Nanobody design against a DUF2922 protein

The target is a DUF2922 domain-containing protein from Lactobacillaceae.

Target sequence: MKQLDMEFKNEIGKTKHMRLNYASQTLDETTIKTAMQTIADLKMFELEAVNPYATPIKAQYIERTVTPIFGGETESEPKAKIAE

Starting nanobody, numbered sequentially along the chain: QVQLVESGGALVQPGGSLRLSCAASGFTYDNYMTRWYRQAPGKEREWVAGILSLIDLTSYEDSVKGRFTISRDDARNTVYLQMNSLKPEDTAVYYCAKFEIYSPKRYSLYWGQGTQVTVSS

Folding the sequences together gives this model.
């Protein structure tokens, strides 16, 4: 399941991300733009005087894929966390 | 005309659970935000949780994170607040508010009448 990543600028121009792990996987451009603009305009998540989600910038789905190259020929799975 | 009715408030012991419902009737609009608020005796009304329908985005006030879960059933025009691990400080009248959103800058706001939650031994 892909993570929905929504990028905003806060009221002072700093980049902020809102990431949803359980979002619909088929949201279209219009729906996402409308939702992000609503978050900005209604100040849905303002926790302080500065709106952290003031200006929508972009949105994307993020997926991580592991392709084994080496190790574990009878098991091709890396560990639960990735070692570098 | 949209009307909101909260239900599910009750007296419960600390550690107990309740599920509040916010049922909408009348014509409803599918682009909406619902917020739960609460007001304890002698205190100002405070935001508790919210859901934005378009992307199923949920949010919670810090003191309720991990204990409260907001969800929805659009077939029944109802938003729920599942409250677990209740504490005496959760005692309040709980209100739902619904923003029916026509554009990012134009919405209608509706309030319910509230439902009493009391957490006491």
């Amino acid at each position: 399941m892909k993570q929905l990543d929504m990028e905003f600028k806060n009221e002072i121009g700093k980049t902020k991300h809102m990431r949803l792990n359980y979002a619909s996987q088929t949201l279209d451009e219009t729906t996402i733009k409308t939702a992000m603009q609503t978050i900005a305009d209604l100040k849905m998540f303002e926790l302080e005087a500065v709106n952290p989600y003031a200006t929508p910038i972009k949105a994307q789905y993020i997926e991580r894929t592991v392709t084994p190259i080496f190790g574990g020929e009878t098991e091709s799975e890396p560990k639960a966390k990735i070692a570098e | 005309q949209v009307q909101l009715v909260e239900s599910g408030g009750a007296l419960v012991q600390p550690g107990g659970s309740l599920r509040l419902s916010c049922a909408a009737s009348g014509f409803t609009y599918d682009n909406y935000m619902t917020r739960w608020y609460r007001q304890a005796p002698g205190k100002e009304r405070e935001w508790v949780a919210g859901i934005l329908s378009l992307i199923d985005l949920t949010s919670y006030e810090d003191s309720v994170k991990g204990r409260f879960t907001i969800s929805r059933d659009d077939a029944r025009n109802t938003v729920y607040l599942q409250m677990n691990s209740l504490k005496p400080e959760d005692t309040a009248v709980y209100y739902c508010a619904k923003f029916e959103i026509y554009s990012p800058k134009r919405y209608s706001l509706y309030w319910g009448q509230g439902t009493q939650v009391t957490v006491s031994s």

All structures here are computer models, and all effects on binding are predicted from them, not measured.

The binder's Ile55 rests on target Met6, Leu27 and Ala35, and its Pro104 on target Gln37. Is complex formation favoured or disfavoured by methionine in place of Ile55 and arginine in place of Pro104? Disfavoured, by prediction, so neither is kept. No reliable pose emerges to show which change is responsible.

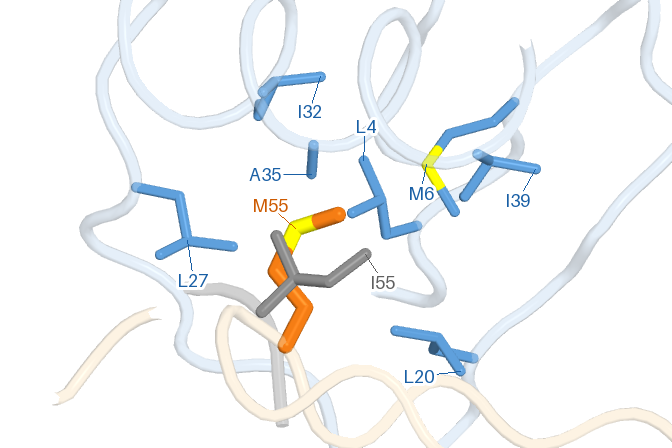
Methionine (orange) in place of Ile55 (gray), with target residues in blue, including Met6, Leu27 and Ala35. In every panel, a dashed line is a polar contact in that particular model; some don't hold up in repeat predictions, and the text doesn't count them.

The binder's Met33 touches target Leu42 and Met44, while its Lys105 forms a salt bridge with target Asp41. Does leucine in place of Met33, with glycine in place of Lys105, damage binding? It doesn't; predicted binding improves greatly, and both are kept. Leucine holds the same partners, and glycine only grazes target Gln37 and Asp41. The binder's Arg35 gains a hydrogen bond to the target's Lys43 backbone, and its Pro104 and Tyr107 reach target Thr34 and Thr38, respectively. Closer seating may outweigh the lost salt bridge, but neither change can be credited alone.

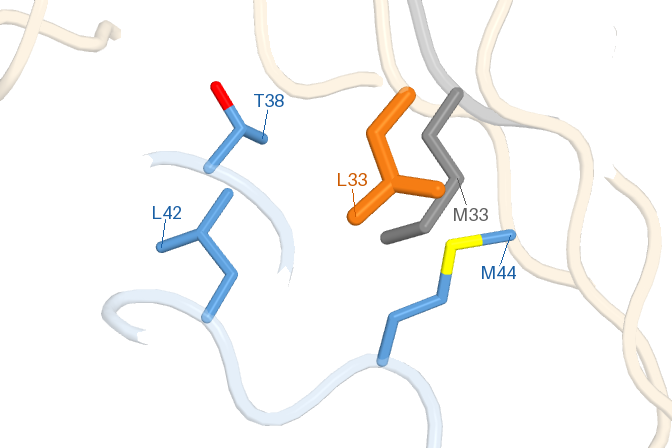
Leucine in place of Met33, beside target Thr38, Leu42 and Met44.

The binder's Leu33 now meets target Leu42 and Met44, and its Pro104 meets target Thr34 and Gln37. With tryptophan in place of Leu33 and valine in place of Pro104, does binding drop? Yes, it is predicted to drop, and both are discarded. Tryptophan keeps both partners, valine only Gln37. The binder's Arg35 loses two backbone hydrogen bonds and its Leu52 leaves target Thr38, perhaps through crowding by the large ring or a loosened loop.

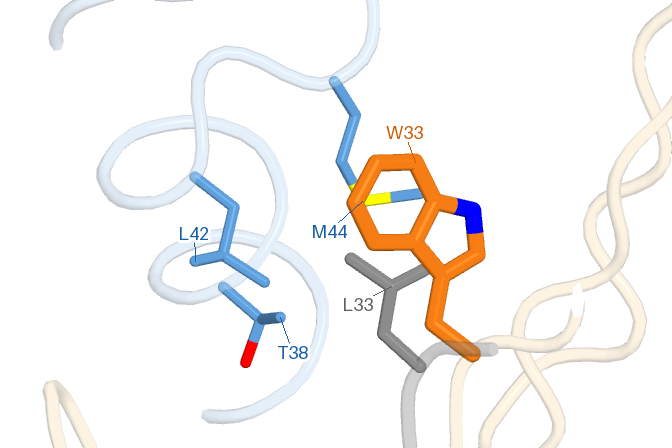
Tryptophan in place of Leu33, beside target Thr38, Leu42 and Met44.

The binder's Arg35, in CDR1, hydrogen-bonds to the backbone of target Leu42 and Lys43. Is the effect of glycine in its place positive, negative or null? Strongly negative for computed affinity, so arginine stays. The variant has no dependable pose. Arginine probably anchors the binder by reaching carbonyl oxygens exposed where the target's helix ends, which glycine cannot do.

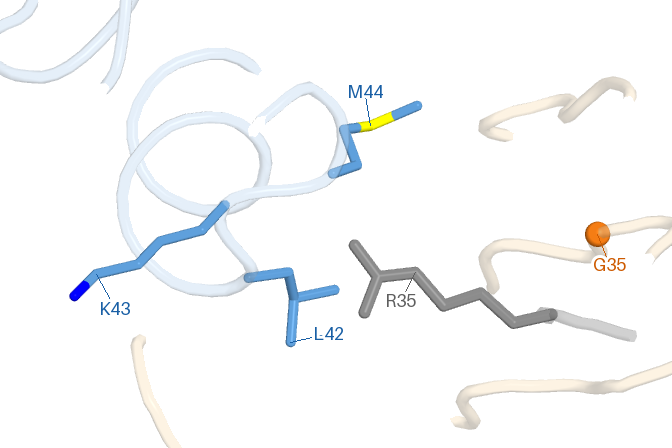
Glycine in place of Arg35, beside target Leu42, Lys43 and Met44.

The binder's Leu57 nestles among target Met18, Leu20, Ile39, Met44 and Phe45, while its Gly105 skims target Gln37 and Asp41. Is binding better with valine in place of Leu57 and tyrosine in place of Gly105? No, it is predicted to be worse, and neither is kept. Valine retains those neighbours and tyrosine lies against Gln37 and Asp41, but the binder's Tyr107 loses its contact with target Thr38 and its hydrogen bond to Asp41. Valine may underfill the hydrophobic patch, or the new ring may displace Tyr107.

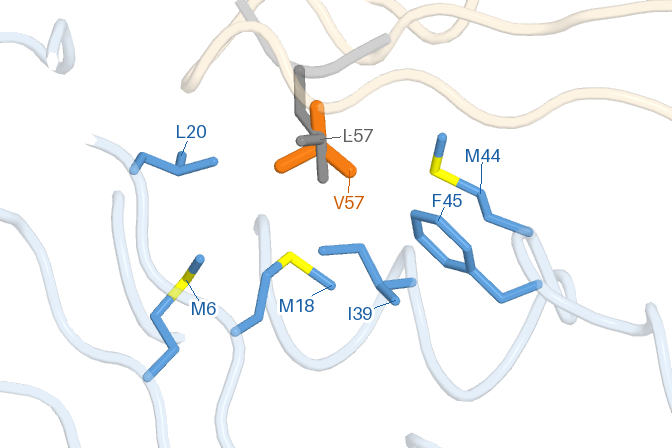
Valine in place of Leu57, among target Met18, Leu20, Ile39, Met44 and Phe45.

The binder's Phe99, in CDR3, leans on target Leu42. With tyrosine in its place, does the design gain or lose affinity? It gains predicted affinity, and Tyr99 joins the best design so far. The ring still meets Leu42, so the contacts do not explain the gain; the hydroxyl may suit a partly exposed position.

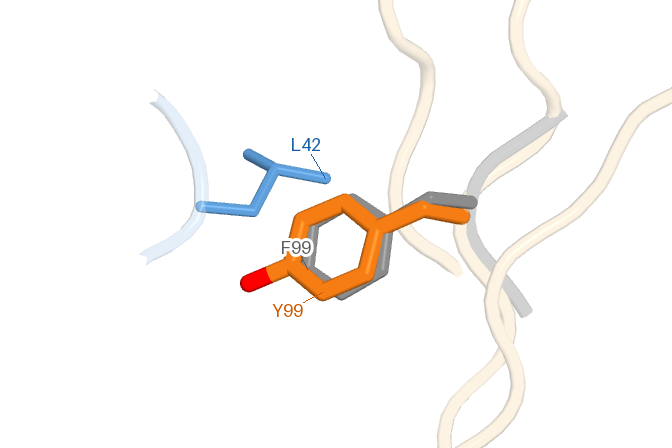
Tyrosine in place of Phe99, beside target Leu42.

The binder's Ser103 only brushes target Thr34. Is complex formation favoured or disfavoured by glycine in its place? Neither; modelled formation is about the same, and serine stays. Glycine makes the same faint contact, suggesting that the hydroxyl contributes little.

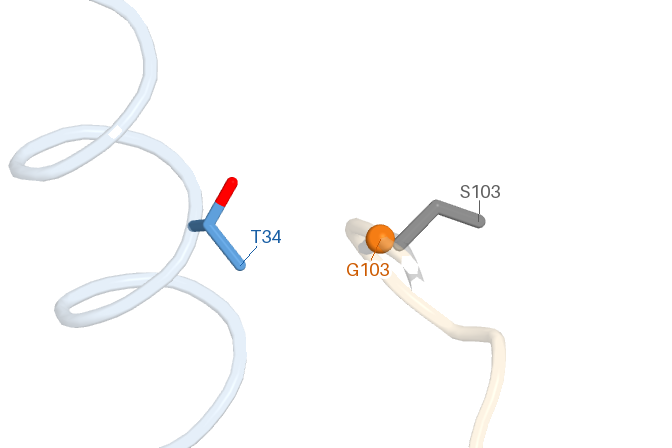
Glycine in place of Ser103, near target Thr34.

The binder's Thr58, in CDR2, lightly touches target Met44 and Phe45. Does proline in its place damage binding? It doesn't; computed binding improves, and proline is carried forward. Contact remains slight, and the binder's Arg35 loses its bond to target Lys43, which therefore seems dispensable. Proline may steady the backbone between the binder's Leu57 and Ser59.

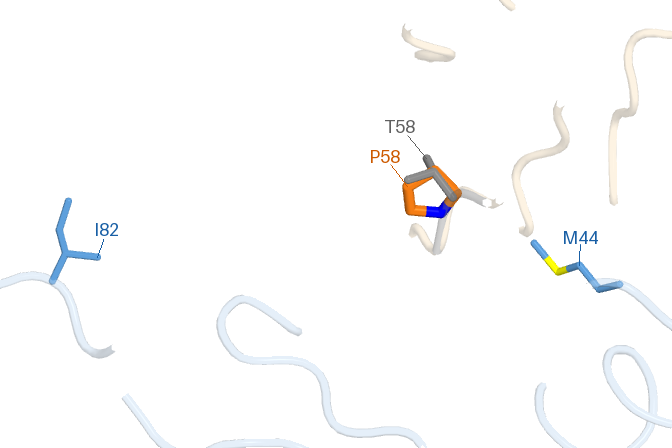
Proline in place of Thr58, with target Met44 and Ile82.

The binder's Leu54 lies against Thr31, Thr34 and Ala35 on the target's helix. With isoleucine in its place, does binding drop? Yes, predicted binding drops sharply, so leucine stays. Isoleucine misses Thr34, and the binder's Tyr107 loses its hold on target Thr38 and Asp41. Branching nearer the backbone probably fits this helical surface poorly, despite the identical size.

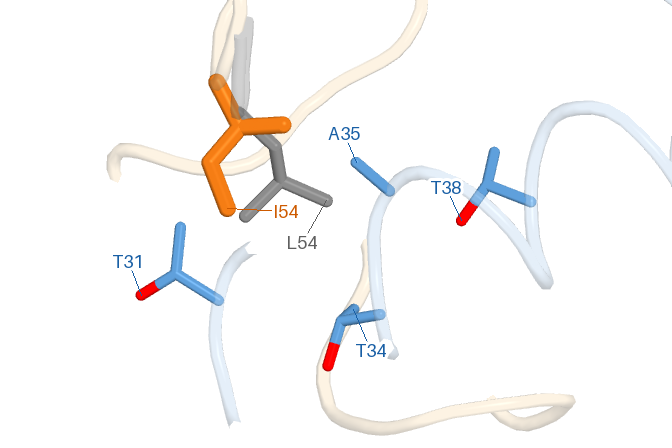
Isoleucine in place of Leu54, facing target Thr31, Thr34, Ala35 and Thr38.

Further along the helix that the binder's Leu54 touches, its Ile101 meets target Thr38. Is the effect of isoleucine in place of Leu54, now with tyrosine in place of Ile101, positive, negative or null? Negative for predicted affinity, and neither is kept. Isoleucine this time misses target Thr31. Tyrosine spans target Gln37, Thr38, Asp41 and Leu42 and hydrogen-bonds to Asp41. The loss is smaller than in the previous step, suggesting that tyrosine partly compensates.

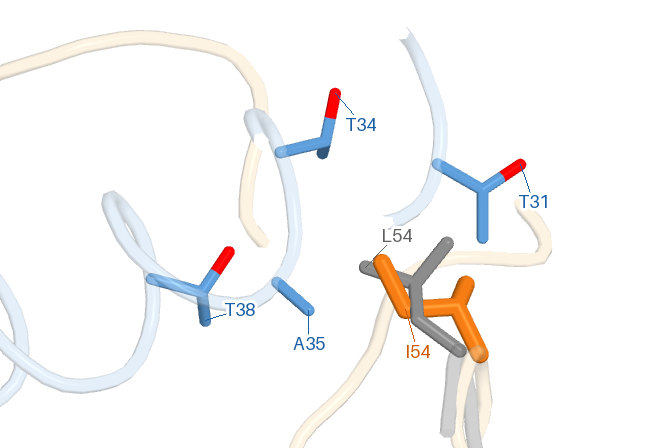
Isoleucine in place of Leu54 in the paired change, facing target Thr31, Thr34, Ala35 and Thr38.

In the best design so far, Arg35 bonds to the target's Leu42 backbone and Leu54 covers target Thr31, Thr34 and Ala35. Is binding better with threonine in place of Arg35 and asparagine in place of Leu54? No, it is predicted to be far worse, and both are dropped. No trustworthy pose is found. Threonine is probably too short for the bond, and asparagine too polar for leucine's site, though their effects cannot be separated.

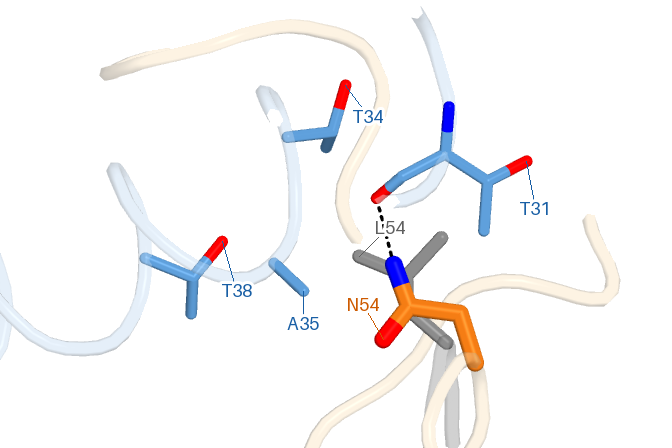
Asparagine in place of Leu54, with target Thr31, Thr34, Ala35 and Thr38.

At that same patch of helix, does the binder gain or lose affinity with phenylalanine in place of Leu54? It loses a great deal of predicted affinity, and leucine remains. The model cannot place this variant with confidence. The ring may be too bulky, suggesting that shape matters here as well as hydrophobicity.

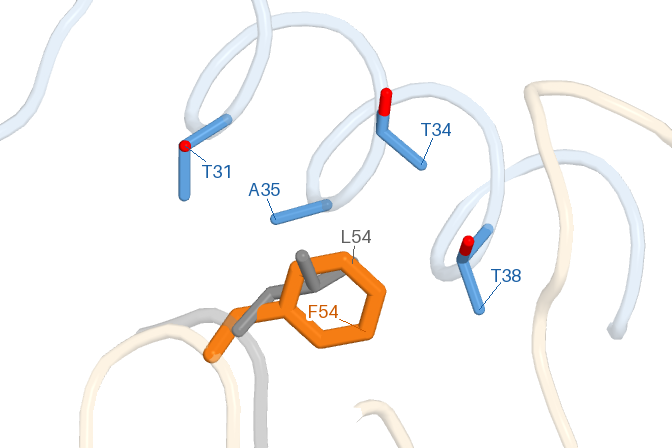
Phenylalanine in place of Leu54, with target Thr31, Thr34, Ala35 and Thr38.

The binder's Leu33 and Tyr99 share target Leu42, and Leu33 also touches target Met44. Is complex formation favoured or disfavoured by restoring methionine in place of Leu33 and phenylalanine in place of Tyr99? Strongly disfavoured in the model, so neither is kept. Methionine retains both partners, but phenylalanine hardly reaches Leu42, and the binder's Arg35 moves its backbone bond from Leu42 to Met44. Leucine and tyrosine together seem to seat the binder better around Leu42.

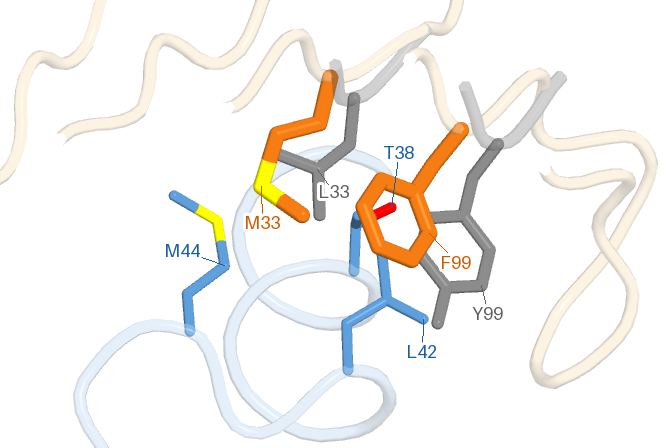
Methionine in place of Leu33 and phenylalanine in place of Tyr99, beside target Thr38, Leu42 and Met44.

Does arginine in place of the binder's Tyr99, whose ring rests on target Leu42, damage binding? It does; predicted binding suffers badly, and tyrosine stays. No convincing pose results. A flexible, charged side chain is probably a poor substitute for a ring against leucine.

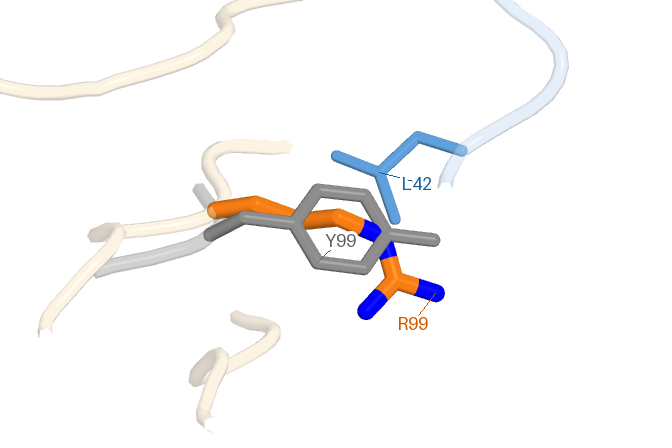
Arginine in place of Tyr99, near target Leu42.

The binder's Ser59 sits against Met44 and Phe45 in a target loop and hydrogen-bonds to the Met44 backbone. With leucine in its place, does binding drop? Yes, computed binding drops steeply, so serine is retained. Leucine's side chain cannot form that bond and only grazes target Met18 and Leu42. The binder's Leu52, Leu57 and Ile101 each lose a partner too, suggesting that this spot needs something small and polar.

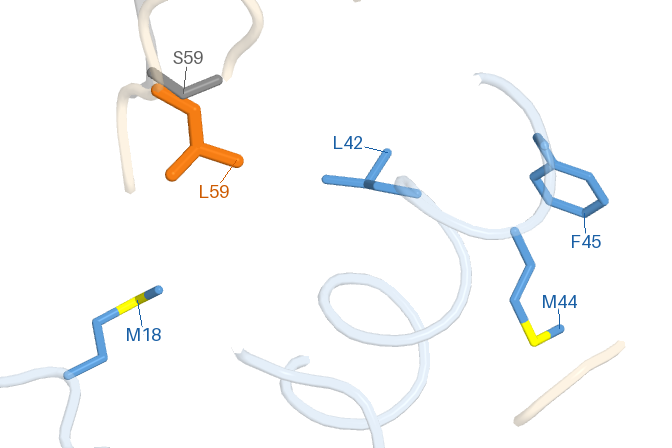
Leucine in place of Ser59, with target Met18, Leu42, Met44 and Phe45.

The binder's Tyr99 contacts target Leu42, and its Pro104 contacts target Thr34 and Gln37. Is the effect of valine in place of Tyr99 and histidine in place of Pro104 positive, negative or null? Strongly negative for expected affinity, and both are rejected. The binder shifts: valine meets target Leu47, histidine finds no steady partner, and the binder's Leu33 leaves target Leu42 and Met44. Losing the aromatic ring, the rigid proline or both may unseat it.

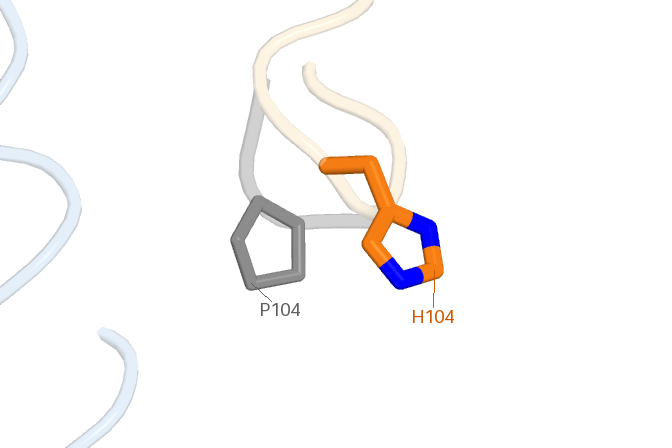
Histidine in place of Pro104, with the old binder laid onto the new pose and no target residue close enough to draw.

The best design overall carries leucine in place of Met33, proline in place of Thr58, tyrosine in place of Phe99 and glycine in place of Lys105. It is predicted to bind far better than the start, with moderate confidence in its modelled interface.

Final sequence: QVQLVESGGALVQPGGSLRLSCAASGFTYDNYLTRWYRQAPGKEREWVAGILSLIDLPSYEDSVKGRFTISRDDARNTVYLQMNSLKPEDTAVYYCAKYEIYSPGRYSLYWGQGTQVTVSS

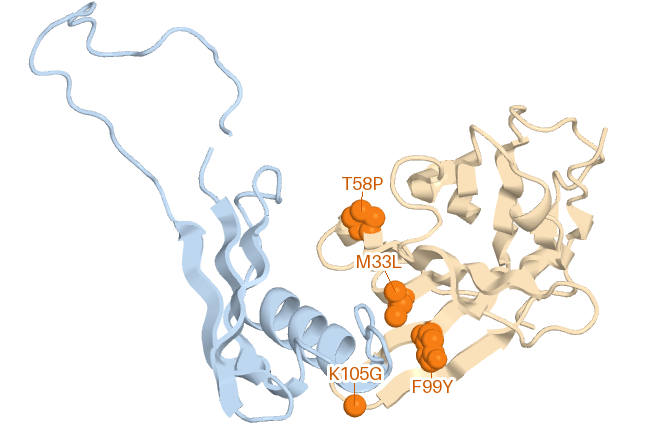
The final complex, with the target pale blue, the binder pale orange and the changed side chains as orange spheres.

The predictions favour a binder that covers the target's helix and neighbouring hydrophobic patch with aliphatic side chains: Leu52, Leu54, Ile55 and Leu57. Around target Leu42, they favour leucine at binder position 33 together with an aromatic ring, preferably tyrosine, at 99. The binder's long Arg35 and small Ser59 supply hydrogen bonds to the target's backbone, and its Tyr107 supplies one to target Asp41. Proline is preferred at binder position 58, and the salt bridge from 105 appears unnecessary. The changes to avoid in the binder are removing Arg35, reshaping or enlarging Leu54, putting a bulky hydrophobic residue at 59 and giving up the ring at 99.